# Shaping a minibinder for an Acetobacterium zinc finger protein

The target is a CHC2-type zinc finger domain-containing protein from Acetobacterium, possibly just one domain of it. The site is a mostly helical surface mixing aromatic, aliphatic and polar side chains. All structures and binding effects here are computed, not measured.

Target sequence: MIDPFDHIRQTLDIEEVARRYGLEVNRHHKALCLFHDDHHESMSFKNNRFKCFACGAGGSAIDLVAKLFDLEPLEVVNKLNADFGLGLDLKGEYRPDTAKIQEMERQRQLQKAFDDWCDRTYSDHAQLARFYWKNILKYKPVSEMDELHPRYVKAIHQWETVNYLLDTLLKGTHEEKIELYKNLNSLEVWAS

Starting binder: SALYELVQLLEEALSASPEDREKIIAQIKKMFSKMTPQEVKELMAMAKVYFPNEDELLKAVVS

Predicted structure:
């Protein structure tokens, strides 16, 4: 009936949770990160989430406790329920929302696959960028009166194309990268 | 990379005689025969970026 994950995220203060389990959160909402060898308060708390800017760890109170105690998300819910006296009925009416957990894992796997695609696509096209740049230099006209070599004209256009793709993959927003992926996967020339 | 090799072969095919073009197309088909259908699909999507007006050639290498 009640989703205990949402209940915890909405009602528990992550700084209170952190202090309960031994982190010293200072008046600037920072603490030493326990997930790497930290000598400065690199972990920050904002908007009921944590983020370490040195090692990149971050998430909700549930993610914090999961990482601190090496626990699965349901075990974290049980721990927080007991430790903070939340009064959640986790026995007969609580089931892990298996569909929600499976959807979270599917989204995680999709994000990793997309990041991998971006990395491979960048690497492959960086090689092409170097190729087209060499062709630009090789076939560049010597005089303004010379006719343009067909390979020079092609290399200029393809250099522009490959650099747009590389800039999108390097500097683009997540949405811009998704649009690039969708545009590339909408081609039908070889479908039969 | 397979993309780099494909682009090189397609560039050569565009400037080749009809006889040499058919040999290059056969070479591309041989390269594709060592790949899964999904790998070929992804590779051809990338090739379309660099050969946007060469649909006849692109169809020839997958037919």

The binder has 63 residues, so any higher residue number belongs to the target. Each variant is built on the running best, initially the starting binder, and compared with it.

## Helices 1 and 3 and the central pocket

Would glutamine in place of each of Leu3, Lys41 and Tyr50 make a stronger or a weaker candidate? Weaker, the prediction suggests, with no reliable pose. Helix 1's Leu3 ordinarily touches target His125 and Leu128, while helix 3's Lys41 only grazes Trp190. Tyr50, also on helix 3, fills a pocket of His125, Leu128, Tyr132, Gln158, Thr161 and Val162, hydrogen-bonding to His125. Lost hydrophobic packing is a plausible cause.

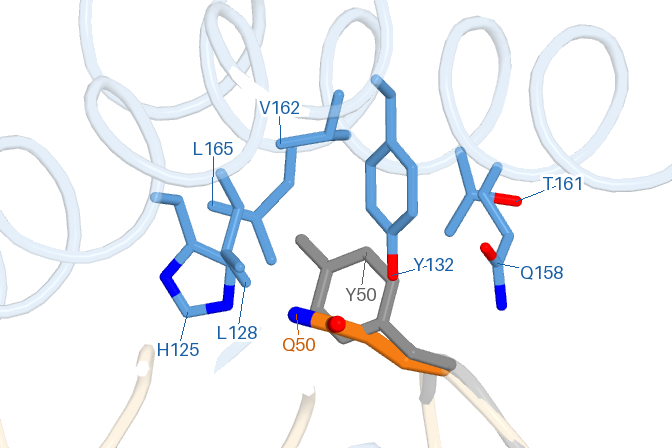
Glutamine in place of Tyr50, overlaid on the earlier pose near target His125, Leu128 and Tyr132, with the old side chain gray, the new orange and target residues blue. Each close-up shows one of several predicted models, with close polar atoms joined by dashes; a bond that most other predictions lack is treated as absent in the text.

Are serine in place of Val7, tryptophan in place of Glu11 and serine in place of Tyr50 predicted to improve on the running best? No, the variant is roughly equal and is set aside. Ser7 still touches target Leu128, but Ser50 keeps only the Tyr132 contact and a backbone hydrogen bond to Gln158. On helix 1, where Glu11 meets only Lys154, Trp11 spreads across Phe131, Tyr132 and their neighbors and hydrogen-bonds to Asn135. This, with new salt bridges to Arg151 and Lys154, may offset the emptied pocket.

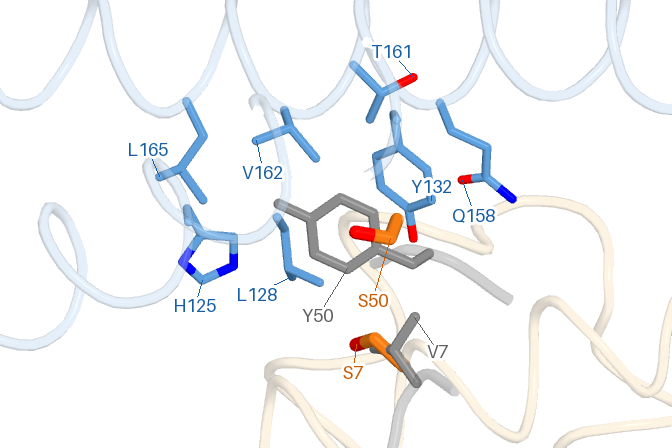
Serine in place of Tyr50 and Val7, with target His125, Leu128, Tyr132 and Gln158.

Do threonine in place of Ser1, tyrosine in place of Asp55 and alanine in place of Leu58 weaken predicted binding? Yes, and no dependable pose emerges. The terminal Ser1 normally hydrogen-bonds to target Gln127, while on helix 4 Leu58 rests against Val189 and Asp55 skims it. Both ends of the binder change, so the cause is unclear.

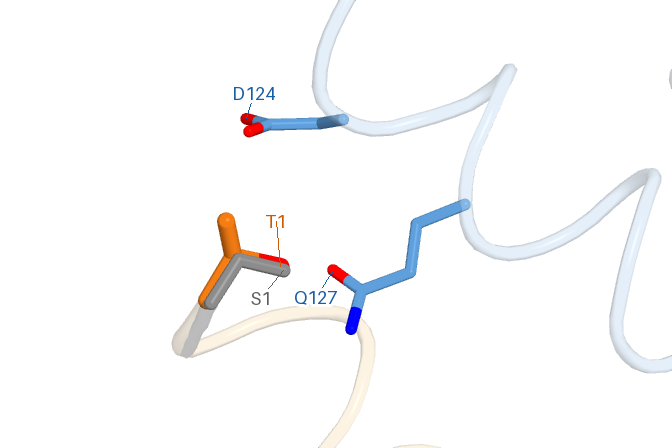
Threonine in place of Ser1, overlaid on the earlier pose beside target Asp124 and Gln127.

Is the variant with glutamate in place of Gln8 expected to bind better than the running best? No, they are on par, and Gln8 stays. This helix 1 position loosens its contact with target Phe131 as binder Glu11 picks one up, perhaps an even trade.

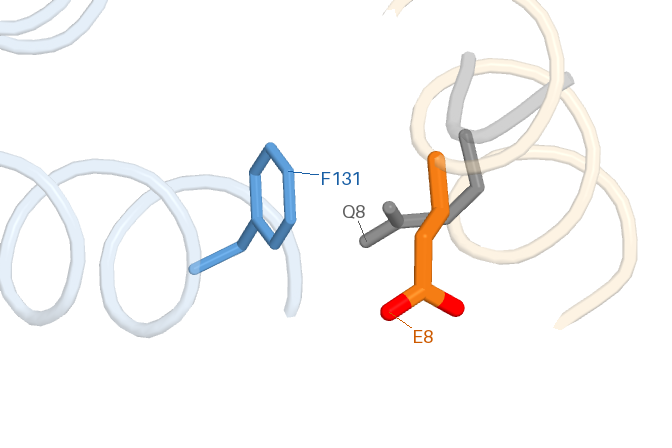
Glutamate in place of Gln8, beside target Phe131.

Would glycine in place of Tyr50 give a stronger or a weaker candidate? Weaker, by prediction, and its pose is uncertain. This lone substitution removes the ring that fills the pocket and the hydroxyl that can bond to target His125. Tyr50 therefore appears to be an anchor, though glycine may also loosen the helix.

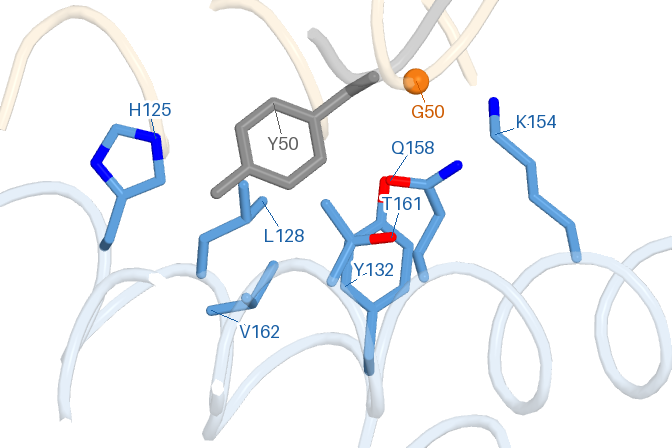
Glycine in place of Tyr50, with target His125, Leu128, Tyr132 and Val162.

## The flanks of the site

Is glycine in place of Asp55 a predicted improvement? No, it is about level, and is not kept. Either residue only brushes target Val189, suggesting that this side chain contributes little. Elsewhere, binder Glu42 gains a salt bridge to Arg120 while Lys48 leaves Trp190.

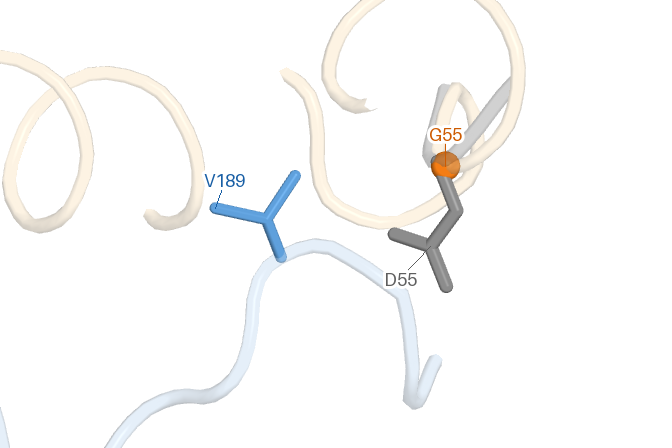
Glycine in place of Asp55, near target Val189.

Do tryptophan in place of Val7 and valine in place of both Lys48 and Asp55 weaken modelled binding? Yes, they do, leaving no trustworthy pose. Val7 sits against target Leu128, where tryptophan may be too bulky. Valine is also probably too short to match helix 3's Lys48 in reaching Leu187, Val189 and Trp190.

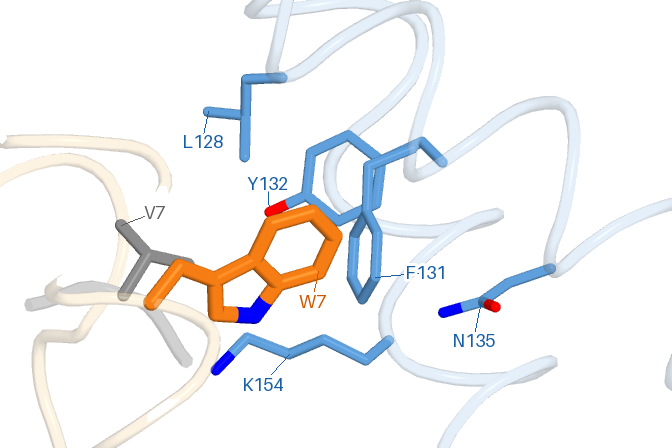
Tryptophan in place of Val7, with target Leu128, Phe131 and Tyr132.

Does leucine in place of Tyr4 yield a better predicted binder? Yes, a far better one, which becomes the running best. On helix 1, Tyr4 touches target Gln127 and Phe131, whereas Leu4 keeps to Phe131. Binder Glu11 shifts from Lys154 to Phe131, and Ser1 loses a hydrogen bond to Gln127. The contacts hardly explain so large a gain, but a compact hydrophobic side chain may seat the helix better.

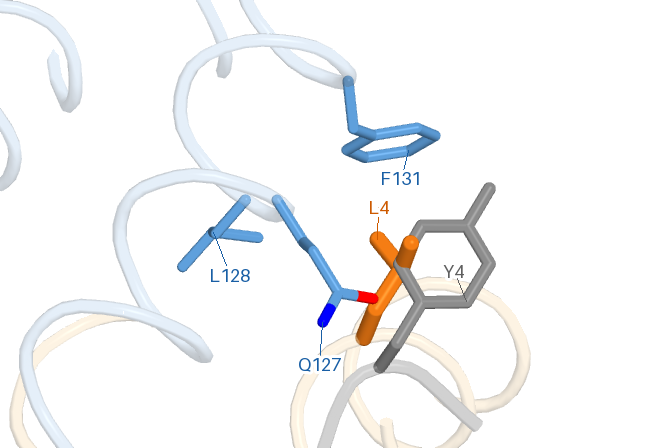
Leucine in place of Tyr4, with target Gln127, Leu128 and Phe131.

Would leucine in place of Ser1, threonine in place of Glu11 and lysine in place of Leu58 make a stronger or a weaker candidate? Weaker, according to the computation, and the binder sits differently. Position 1 loses its backbone hydrogen bond to target Gln127, and position 58 its contact with Trp190. Thr11 bonds to Trp133 instead of lying against Phe131. With the whole pose changed, no single substitution can be blamed.

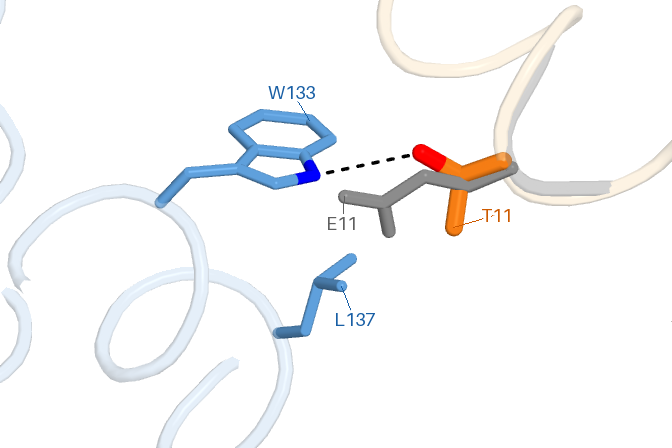
Threonine in place of Glu11 near target Trp133 and Leu137, with the old binder overlaid on the new pose.

Are aspartate in place of Ser15, leucine in place of Phe32 and glutamate in place of Asn53 predicted to be an improvement? Yes, and all are carried forward. Where helix 1's Ser15 scarcely reaches target Arg151, Asp15 forms a salt bridge. Binder Val7 gains Tyr132 and Glu11 bonds to Asn135, while Tyr50 and Phe51 lose contacts with Lys154. Charge pairing is the likeliest explanation, although Leu32 in helix 2 and Glu53 in a loop, neither in steady contact, could help indirectly.

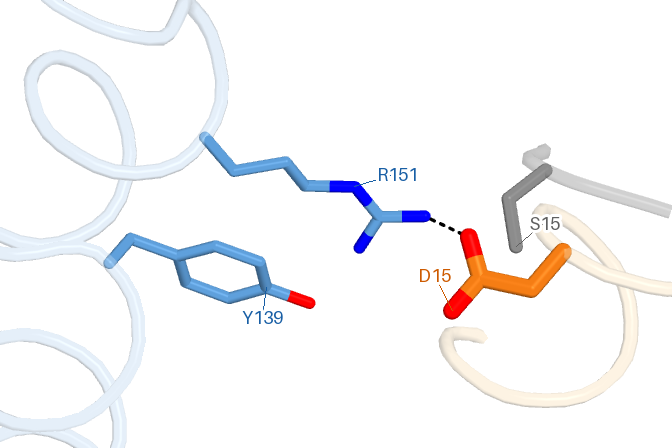
Aspartate in place of Ser15, with target Tyr139 and Arg151.

## Helix 3, the following loop and their neighbors

Do glutamate in place of Lys48, phenylalanine in place of Tyr50 and leucine in place of Phe51 weaken predicted binding? Yes, greatly, and no convincing pose remains. Phenylalanine lacks the hydroxyl for bonding to target His125, which may matter. Lys48 and the loop's Phe51 touch the target only lightly beforehand, but their replacements could share the blame.

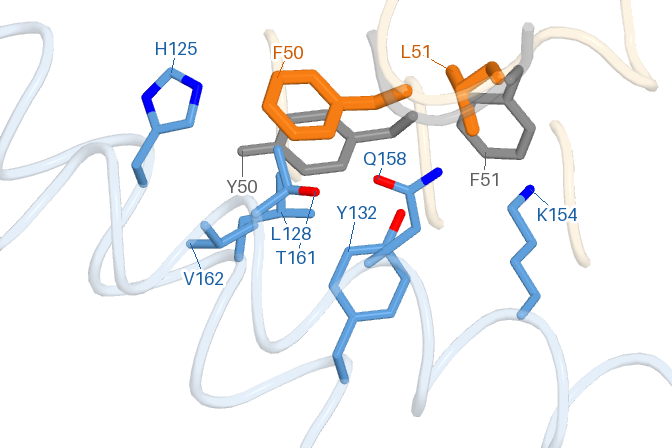
Phenylalanine in place of Tyr50 and leucine in place of Phe51, with target His125, Tyr132, Lys154 and Gln158.

Is the variant with tyrosine in place of Phe51 modelled as a better binder? Yes, and it becomes the running best. Phe51 merely grazes target Lys154 and Gln158, while Tyr51 hydrogen-bonds to Tyr132. The added hydroxyl apparently gives the ring a specific attachment, outweighing the loss of binder Ser1's backbone bond to Gln127.

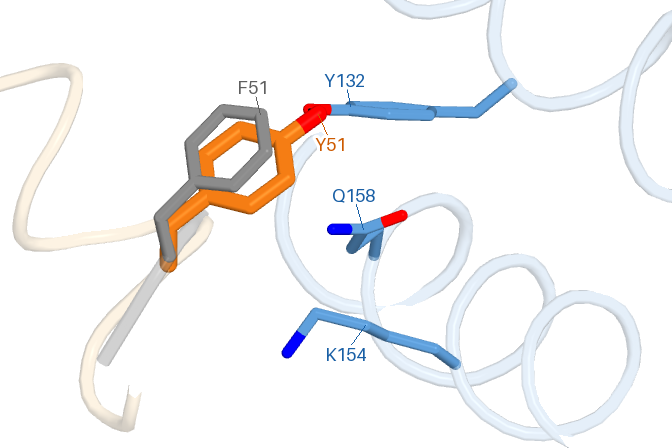
Tyrosine in place of Phe51, with target Tyr132, Lys154 and Gln158.

On this background, would glutamate in place of Gln8 be stronger or weaker? Neither; the prediction is equivalent, so Gln8 remains. Both similarly sized side chains lie against target Phe131, and charge seems to matter little here.

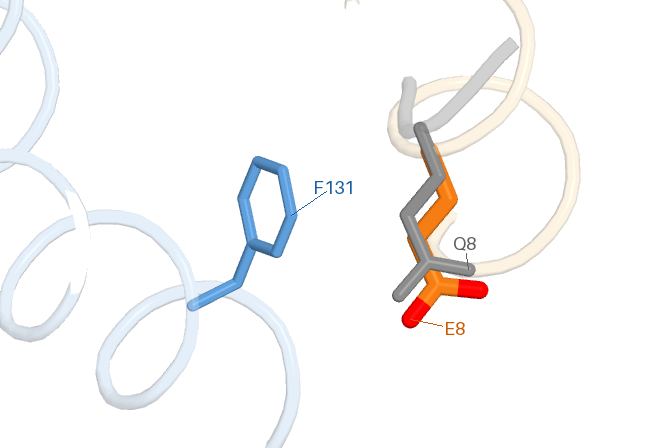
Glutamate in place of Gln8, next to target Phe131.

Are serine in place of Glu42, asparagine in place of Met46 and phenylalanine in place of Leu58 a predicted improvement? Yes, and this is the new running best. On helix 3, Met46 simply rests on target His125, whereas Asn46 hydrogen-bonds to it and to the backbone of Leu184. Ser42 newly skims Leu184 and Asn185, while Phe58 gives up Val189. Binder Ala45 also gains Leu184, and Ser1 bonds to Gln127 again. Asparagine's amide, able to donate and accept hydrogen bonds, plausibly drives the gain, but is not tested alone.

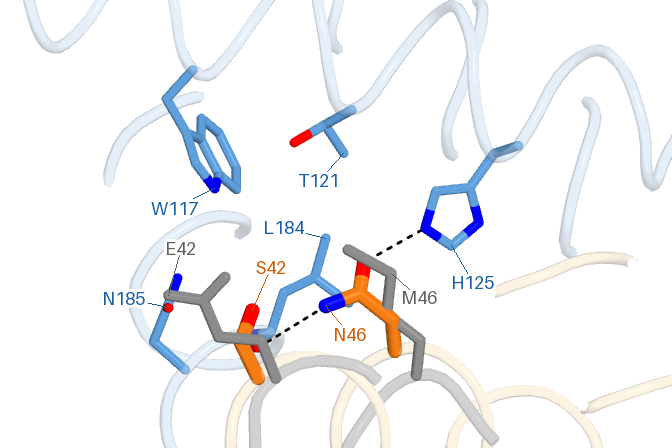
Asparagine in place of Met46 and serine in place of Glu42, with target His125, Leu184 and Asn185.

Does glycine in place of Tyr51 weaken computed binding? Yes, by a wide margin. The hydrogen bond to target Tyr132 and the packing against Lys154 vanish, leaving a faint touch on Gln158. The ring and hydroxyl both seem useful, and glycine may also make the loop too flexible.

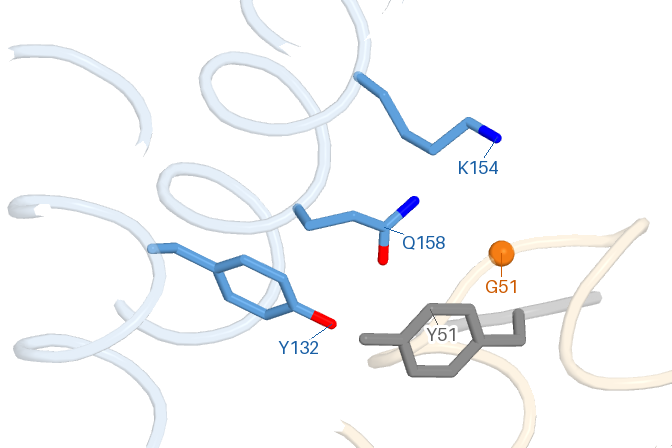
Glycine in place of Tyr51, with target Tyr132, Lys154 and Gln158.

Do tyrosine in place of Ala45, phenylalanine in place of Lys48 and aspartate in place of Tyr50 give a better predicted binder? No, a much poorer one, without a credible pose. Large rings may crowd the spots where Ala45 meets target Leu184 and Lys48 meets Trp190, while aspartate would put a charge in a partly hydrophobic pocket.

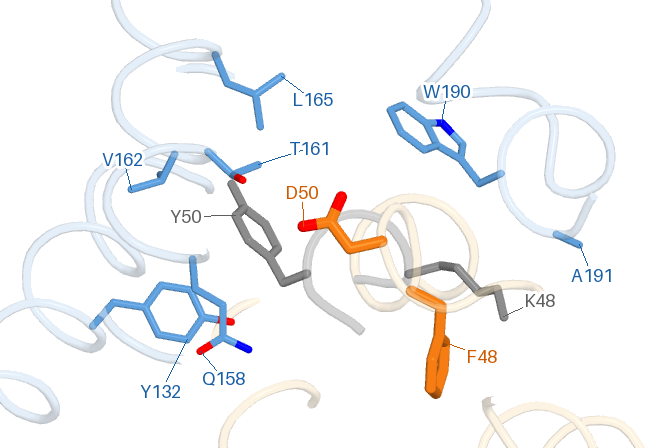
Aspartate in place of Tyr50 and phenylalanine in place of Lys48, overlaid on the earlier pose near target Tyr132, Val162 and Trp190.

Would threonine in place of Lys41, alanine in place of Lys48 and glutamate in place of Tyr50 make a stronger or a weaker candidate? Far weaker, the prediction says. Thr41 and Ala48 preserve the contacts with target Leu187 and Trp190, but Glu50 loses His125, Leu128 and Val162. Binder Glu11 also releases Asn135, and Tyr51 leaves Lys154. The poorly filled pocket is the likeliest cause.

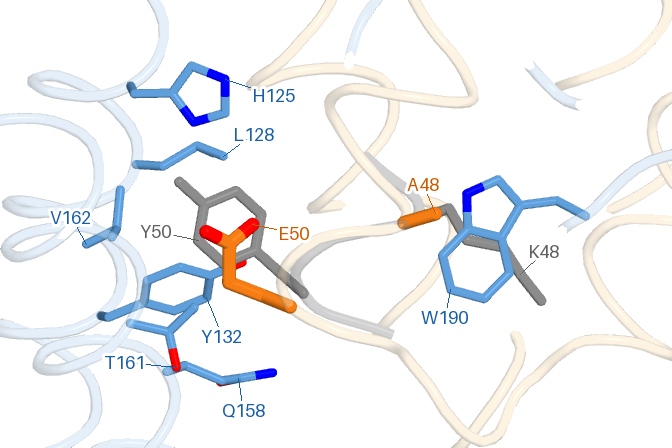
Glutamate in place of Tyr50 and alanine in place of Lys48, with target His125, Leu128, Tyr132 and Trp190.

## The interface as a whole

The best design overall carries Leu4, Asp15, Leu32, Ser42, Asn46, Tyr51, Glu53 and Phe58. It is predicted to bind far better than the starting binder, with a confidently modelled interface.

Final binder: SALLELVQLLEEALDASPEDREKIIAQIKKMLSKMTPQEVKSLMANAKVYYPEEDELFKAVVS

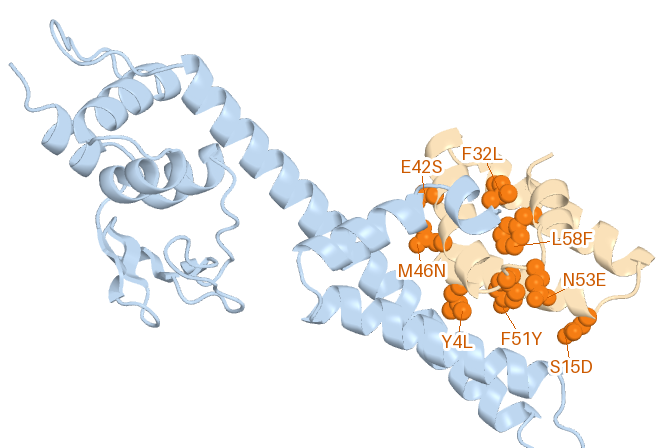
The final complex, with the target pale blue, the binder pale orange and side chains that differ from the start as orange spheres.

The predictions favor tyrosine at binder position 50, filling the central pocket and bonding to target His125, and another at 51, bonding to Tyr132. Along helix 1, they favor aliphatic side chains at 3, 4 and 7 against target Leu128 and Phe131, with the clearest evidence for Leu4. Position 8 accepts glutamine or glutamate.

With less certainty, they favor acidic residues at 11 and 15 facing target Arg151, and asparagine at 46 linking His125 to the Leu184 backbone. Binder Lys41, Ala45 and Lys48 cover the Leu184, Leu187 and Trp190 flank, though none is tested alone.

The predictions argue against glycine at 50 or 51 and, from combined substitutions only, against acids at 50 and bulky rings at 7, 45 or 48. Giving up Tyr50 breaks even only in the variant where Trp11 adds broad contact nearby.